The target is the ATP-dependent Clp protease adaptor ClpS from a Bacteroidota bacterium.

Target sequence: MNADYINNPKMDEASSKRGGLNKFLILHNDDFHTFDYVVDALVEVCNHDSAQAEQCAYIAHYKGKCDIKKGRFDKLNVMKQELLEKELIVTIE

Starting nanobody, numbered sequentially along its chain: EVQLVESGGGLVQTGDSLRLSCAASGSVLSTRPTAWFRQAPGKQRELVARVSSSGGISYADFAKVRFTISRDTAKQTVYLQMSSLRPEDTAVYYCAVIDGGLIYWGQGTQVTVSS

In silico complex, binder last:
């Protein structure tokens, strides 16, 4: 079982309800997507306003990664799936 | 379901090279985005390199000069060639494939670089 959870101890904690509101959705930088593409994805998927999305895209670009959302695993996992379908690399930590 | 198996890790000296391999089940590596991540003890997992669905390649800043990702779709294998290894490269290296909005991870392969 190679999905984000059961057979990887770091991922298995993501399925636990004990740390539900303490999870972070992390956007990892890439060199493929334009700044505007990333911003639009964050607005659409994470309900960020434009300024927040721009700040997140900027941080990911210059720092390598950015915490883009905090919350329950179940909610973050839906956002993660949508962003991954847009070819943005995101993880839940 | 995608199954991934990493290999090629080990104990090496500073300055050495290693080639990591990730074998995938089925034919998922033909068009699916793939990536290498690494995780040192007590740290968050970090992206090392990726290949997009169109074949575009991107690296983290620390990897741009010393590491090369490649993909052999005929063998359904993705590689990470690491050169000029340093102690800070010590980590478990994970292969990942993105399919259907999910990330599939391998078990990881340990790379340990002694000074």

All structures and binding effects here are computed, not measured.

The binder's S52 and S58, in CDR2, both rest against target F32, and S58 hydrogen-bonds to the target's D31 backbone. What follows from S to T at position 52 and S to G at position 58?

Prediction: Binding strengthens greatly, and this candidate becomes the template, the design on which substitutions are made until a better one replaces it. T52 adds contact with target E87, and binder Y59 gains a backbone hydrogen bond to target D30. Glycine may let the backbones approach, though neither substitution is tested alone.

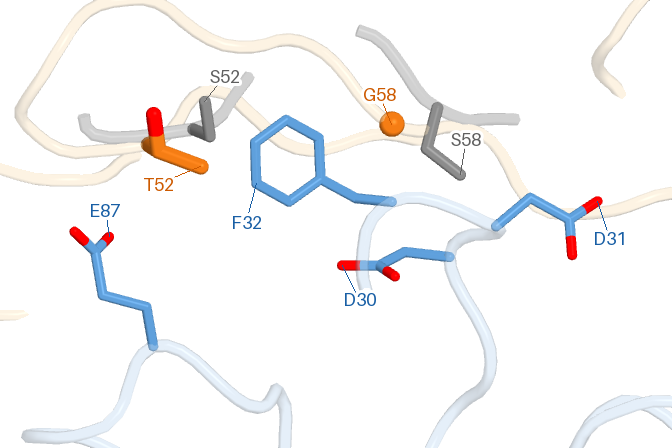
Substitutions to T52 and G58 beside target D30, D31, F32 and E87, with old side chains gray, new ones orange and target residues blue. Dashes in these pictures mark polar contacts in a single prediction; the discussion ignores those that don't recur across predictions.

Binder G58 and Y59 lie by target D30, I103 touches target D4 and L84, and Y104 touches target A3. What about G to E at position 58, Y to S at 59, I to V at 103 and Y to H at 104?

Prediction: Binding weakens greatly, with no reliable pose. Glutamate may be crowded and repelled near the target's acidic D30 and D31.

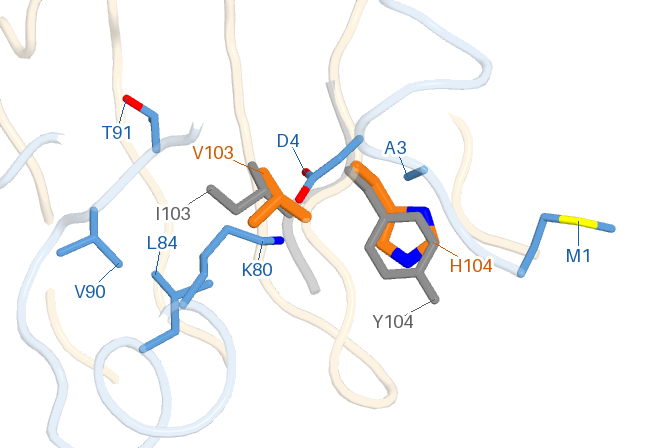
Substitutions to V103 and H104, overlaid on the template's pose near target A3, D4 and L84.

In CDR1, P33 grazes target E87 and T34 has no steady contact, while CDR2's T52 touches target F32 and E87. How does the binder take P to L at position 33, T to S at 34 and T to A at 52?

Prediction: These are expected to weaken binding. L33 reaches target E87 and I89, but A52 loses the former and binder R50 the latter, which may outweigh the gain.

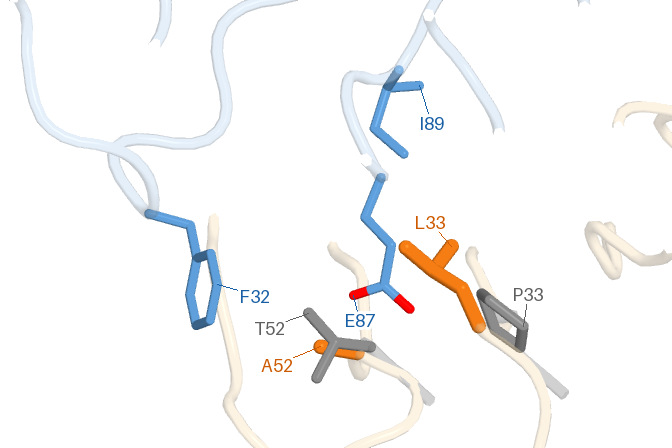
Substitutions to L33 and A52 near target F32, E87 and I89.

Binder P33 and I57 skim target E87 and F32 respectively, and G100, in CDR3, lacks a steady partner. What if we combine P to L at position 33, I to Q at 57 and G to R at 100?

Prediction: Binding is essentially unchanged, so the template stays. L33 meets target E87 and I89, and the binder's G101 backbone bonds to target E85. Binder R50 loses its salt bridge to target E87, possibly cancelling the gains.

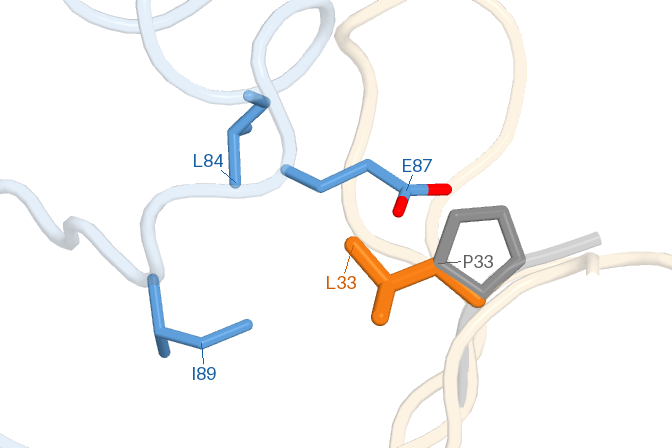
Substitution to L33 near target L84, E87 and I89, with the template overlaid on the new pose.

Binder L29 and T34 make no lasting contact, and P33 only brushes target E87. What comes of L to F at position 29, P to L at 33 and T to S at 34?

Prediction: The candidate binds more weakly. F29 and S34 find no partner. L33 adds packing, but binder R50 again loses its bridge to target E87, a plausible cost.

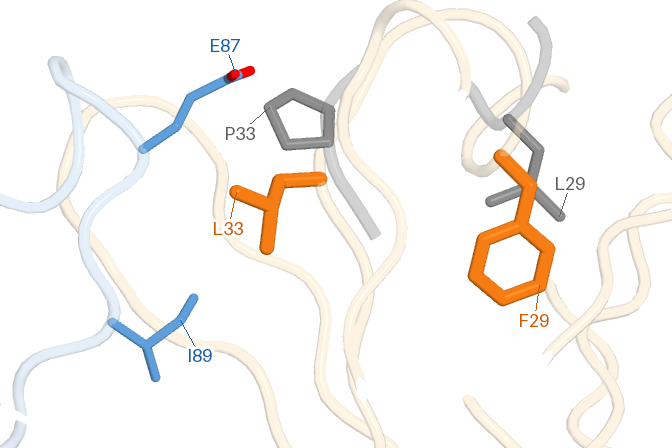
Substitutions to F29 and L33, with target E87 and I89.

Binder T52 touches target F32 and E87, I57 grazes that F32, and T34 and G100 hold nothing steadily. What of T to S at position 34, T to A at 52, I to Q at 57 and G to R at 100?

Prediction: Together they strengthen binding, giving a new template. Binder R50 gains target F32 while keeping its salt bridges, and binder G101 bonds to target E85, whose charge may suit the nearby R100. Each substitution has appeared in a candidate that did not improve, so the combination seems to matter.

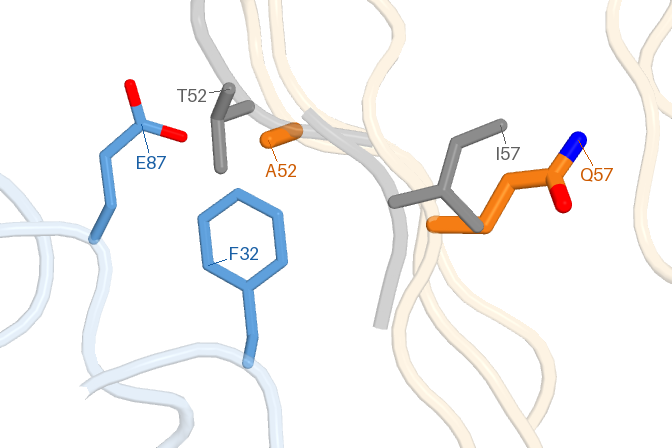
Substitutions to A52 and Q57 near target F32 and E87.

Binder G58 skims target D30 and F32, I98 rests on target L84, and G101 bonds to target E85. How do G to Q at position 58, I to L at 98 and G to A at 101 fare?

Prediction: Binding is far weaker. Q58 makes new hydrogen bonds, but the pose shifts, L98 moves to target I89, and binder Q44 loses its bond to target K65. Side chains replacing the glycines may push the binder out of register.

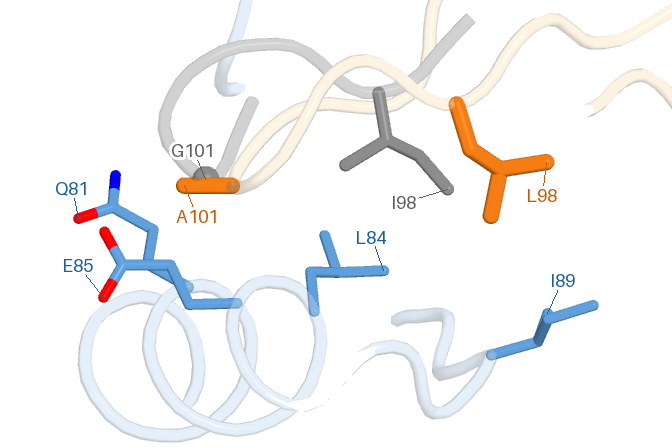
Substitutions to L98 and A101 among target Q81, L84, E85 and I89.

Binder Q57 grazes target F32, Y59 bonds to target D30, and I103 contacts target D4 and L84. What happens with Q to Y at position 57, Y to H at 59 and I to L at 103?

Prediction: Modelled binding weakens. H59 preserves its backbone bond, but L103 loses the one to target D4, and binder Y104 leaves target A3. A less settled CDR3 may be responsible.

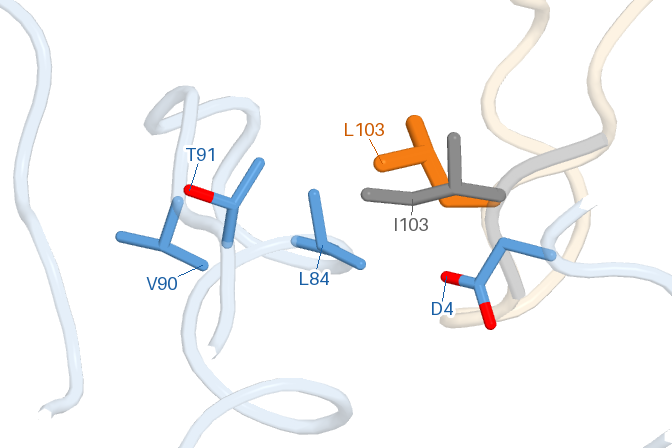
Substitution to L103 near target D4, L84, V90 and T91.

In CDR3, R100 brushes target E85, G101 bonds to it, and L102 lies against target N2 and A3. What about R to H at position 100, G to S at 101 and L to N at 102?

Prediction: The trio weakens binding. H100 bonds to target E85, but S101 no longer does, and N102 has no steady contact. Losing leucine's nonpolar packing may contribute.

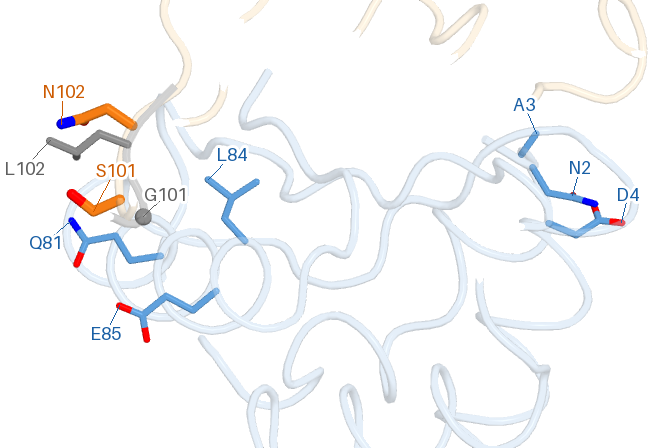
Substitutions to S101 and N102 near target N2, A3, Q81 and E85.

Binder S53 bonds to target E87 through both backbone and side chain, while Y104 leans on target A3 and N7. What do S to V at position 53 and Y to R at 104 do?

Prediction: They are expected to weaken binding. V53 keeps the backbone bond but has no hydroxyl for the carboxylate, and R104 loses the ring's contacts. Either loss could matter.

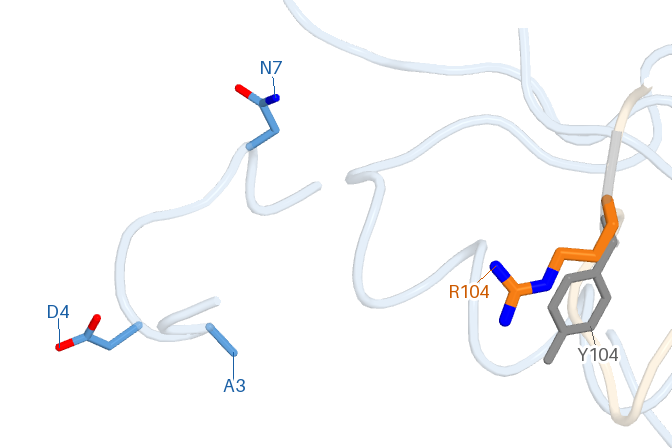
Substitution to R104 near target A3, D4 and N7.

In CDR1, V28 and S30 have no steady partners, while P33 now sits against target E87. What results from V to T at position 28, S to G at 30 and P to L at 33?

Prediction: Binding strengthens, and this becomes the template. T28 and G30 stay out of contact, L33 spans target E87 and I89, and binder R50 adds a bond to target H33. Unlike in earlier L33 candidates, R50 gives up nothing, which may explain the difference.

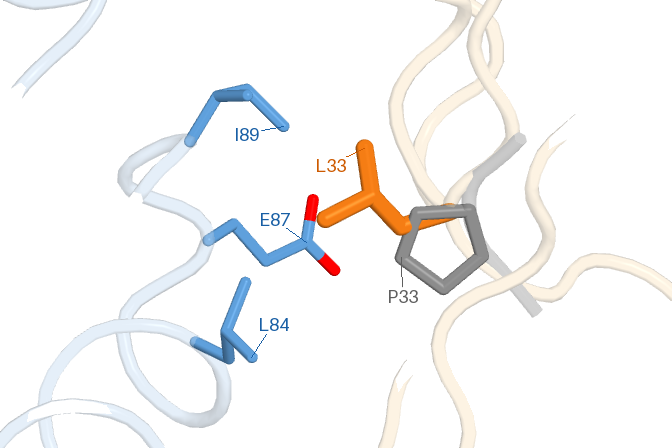
Substitution to L33 beside target L84, E87 and I89.

Binder Q57, Y59, G101 and Y104 lie at target F32, D30, E85 and N2 respectively. What if we make Q to V at position 57, Y to H at 59, G to K at 101 and Y to T at 104?

Prediction: Binding weakens sharply. K101 lies against target Q81 and E85 without glycine's backbone bond, and T104 loses contact. Both losses may loosen CDR3.

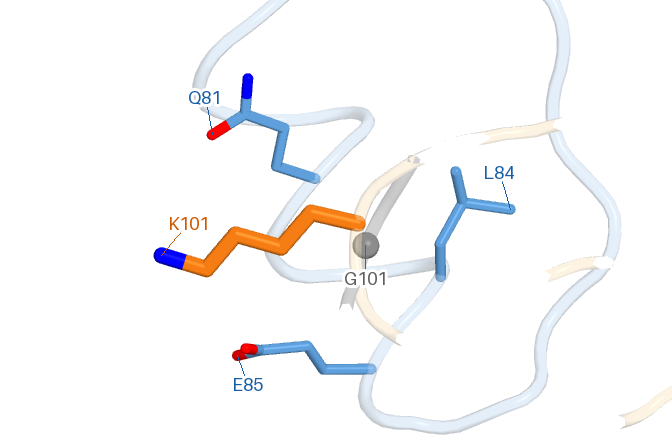
Substitution to K101 near target Q81, L84 and E85.

Binder G58 lightly touches target D30 and F32, and I98 meets target L84. What is the effect of G to I at position 58 and I to W at 98?

Prediction: Much weaker binding, without a dependable pose. Both substitutions add bulk, perhaps more than these sites can hold.

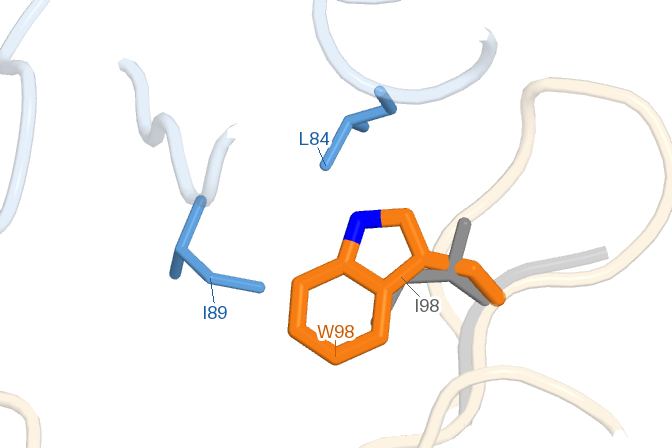
Substitution to W98, overlaid on the template's pose near target L84 and I89.

Binder L33 covers target E87 and I89, S53 bonds to that E87, and Y59 bonds to target D30. How about L to P at position 33, S to P at 53 and Y to M at 59?

Prediction: These greatly weaken binding. M59 keeps its backbone bond, but target E87 loses its packing with position 33, both bonds to position 53 and its salt bridge to binder R50. Proline has neither an amide hydrogen nor a hydroxyl, a likely problem at 53.

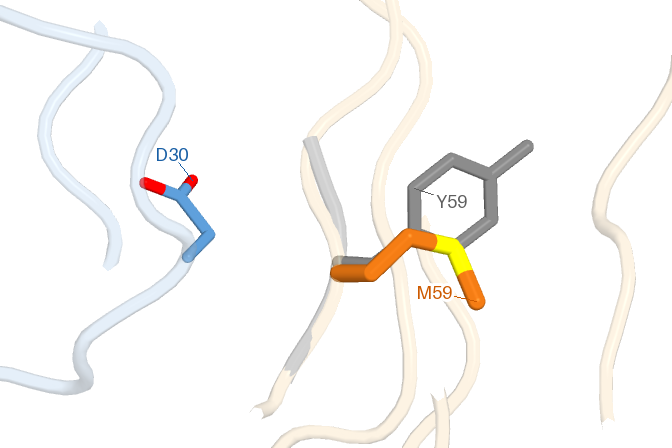
Substitution to M59 beside target D30.

With binder L33 against target E87 and I89, and A52 against target F32, what follows from L to T at position 33 and A to S at 52?

Prediction: Binding becomes weaker. S52 retains its contact, while T33 bonds to target E87 but loses target I89, and binder R50 loses target H33. The new polar bond apparently cannot repay those losses.

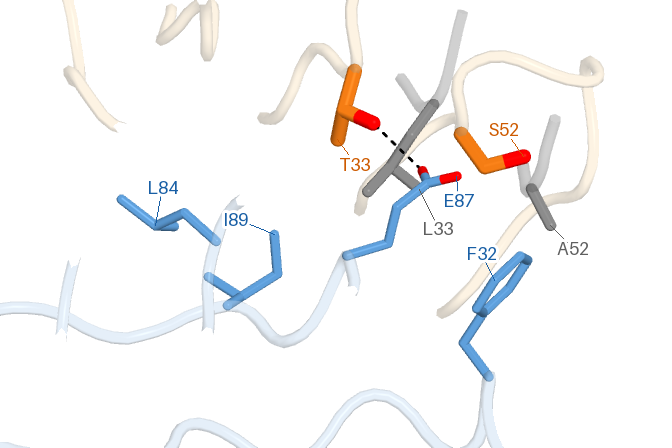
Substitutions to T33 and S52 among target F32, L84, E87 and I89.

Binder G58 skirts target D30 and F32, G101 bonds to target E85, and Y104 touches target N2. What of G to V at position 58, G to Q at 101 and Y to S at 104?

Prediction: Binding falls steeply, and no trustworthy pose emerges. Crowding where the glycines were is plausible, but there are no contacts to confirm it.

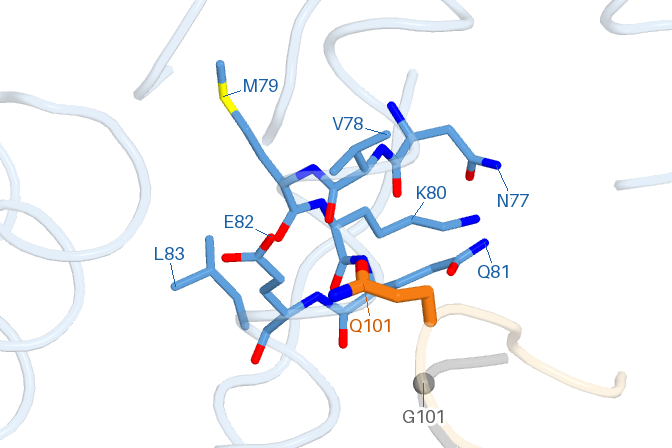
Substitution to Q101, overlaid on the template's pose beside target N77 through L83.

Binder S53 bonds to target E87, I98 touches target L84, and R100 and G101 adjoin target E85. What comes of S to D at position 53, I to T at 98, R to K at 100 and G to N at 101?

Prediction: The candidate binds far more weakly and cannot be placed with confidence. D53 may repel target E87, and T98 offers less nonpolar surface.

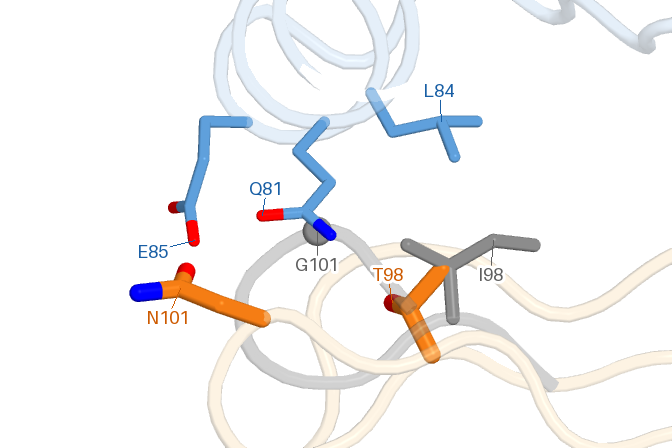
Substitutions to T98 and N101, overlaid on the template's pose near target Q81, L84 and E85.

Binder L33 touches target E87 and I89, R50 forms salt bridges with target D30 and E87, and Y59 bonds to that D30. What happens with L to H at position 33, R to W at 50 and Y to K at 59?

Prediction: Binding weakens greatly, leaving the pose uncertain. Tryptophan cannot supply arginine's charge between two acidic residues, a likely cause though not an isolated one.

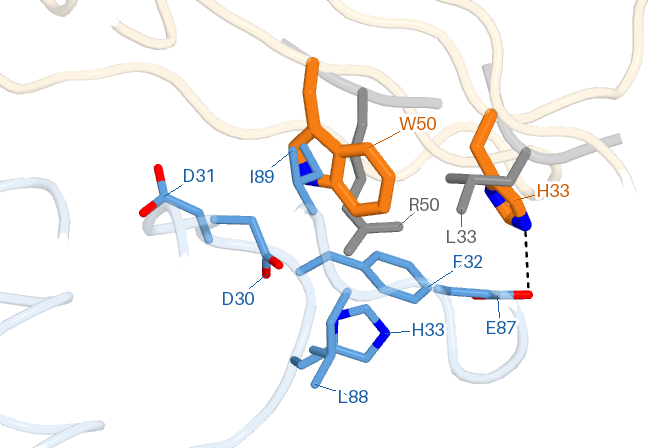
Substitutions to H33 and W50 near target D30, F32, E87 and I89.

The best design overall is the template carrying T28, G30, L33, S34, A52, Q57, G58 and R100, predicted to bind far more strongly than the starting nanobody.

Final sequence: EVQLVESGGGLVQTGDSLRLSCAASGSTLGTRLSAWFRQAPGKQRELVARVASSGGQGYADFAKVRFTISRDTAKQTVYLQMSSLRPEDTAVYYCAVIDRGLIYWGQGTQVTVSS

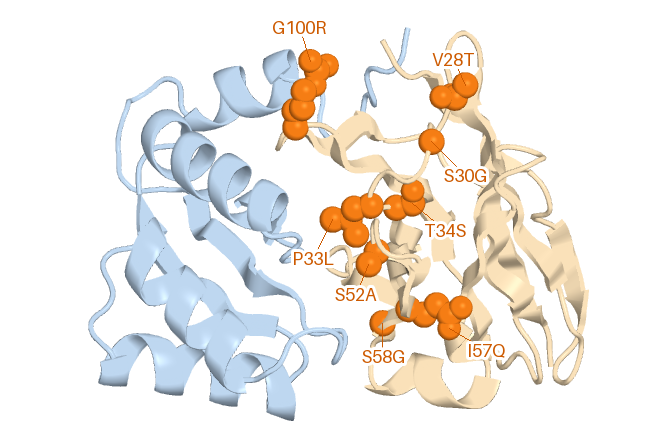
The final complex, with the target pale blue, the binder pale orange and side chains that differ from the start as orange spheres.

What, then, does ClpS want from a binder? The predictions favor arginine at position 50, bridging target D30 and E87, and serine at 53, bonding twice to that E87. They favor nonpolar side chains nearby: binder L33, F37 and L47 around target I89, and I98 and I103 against target L84. Leucine at 33 accompanies a gain only when R50 keeps its contacts. Glycine is preferred at 58 and 101, where backbone bonds form at or beside it, and binder L102 and Y104 supply further packing. In the framework, Q44 and K64 pair with target K65 and D31.

The predictions disfavor side chains at 58 or 101, loss of the hydroxyl at 53 or the charge at 50, and polar replacements for the CDR3 packing residues. Because every candidate combines substitutions, these preferences remain inferences from recurring patterns.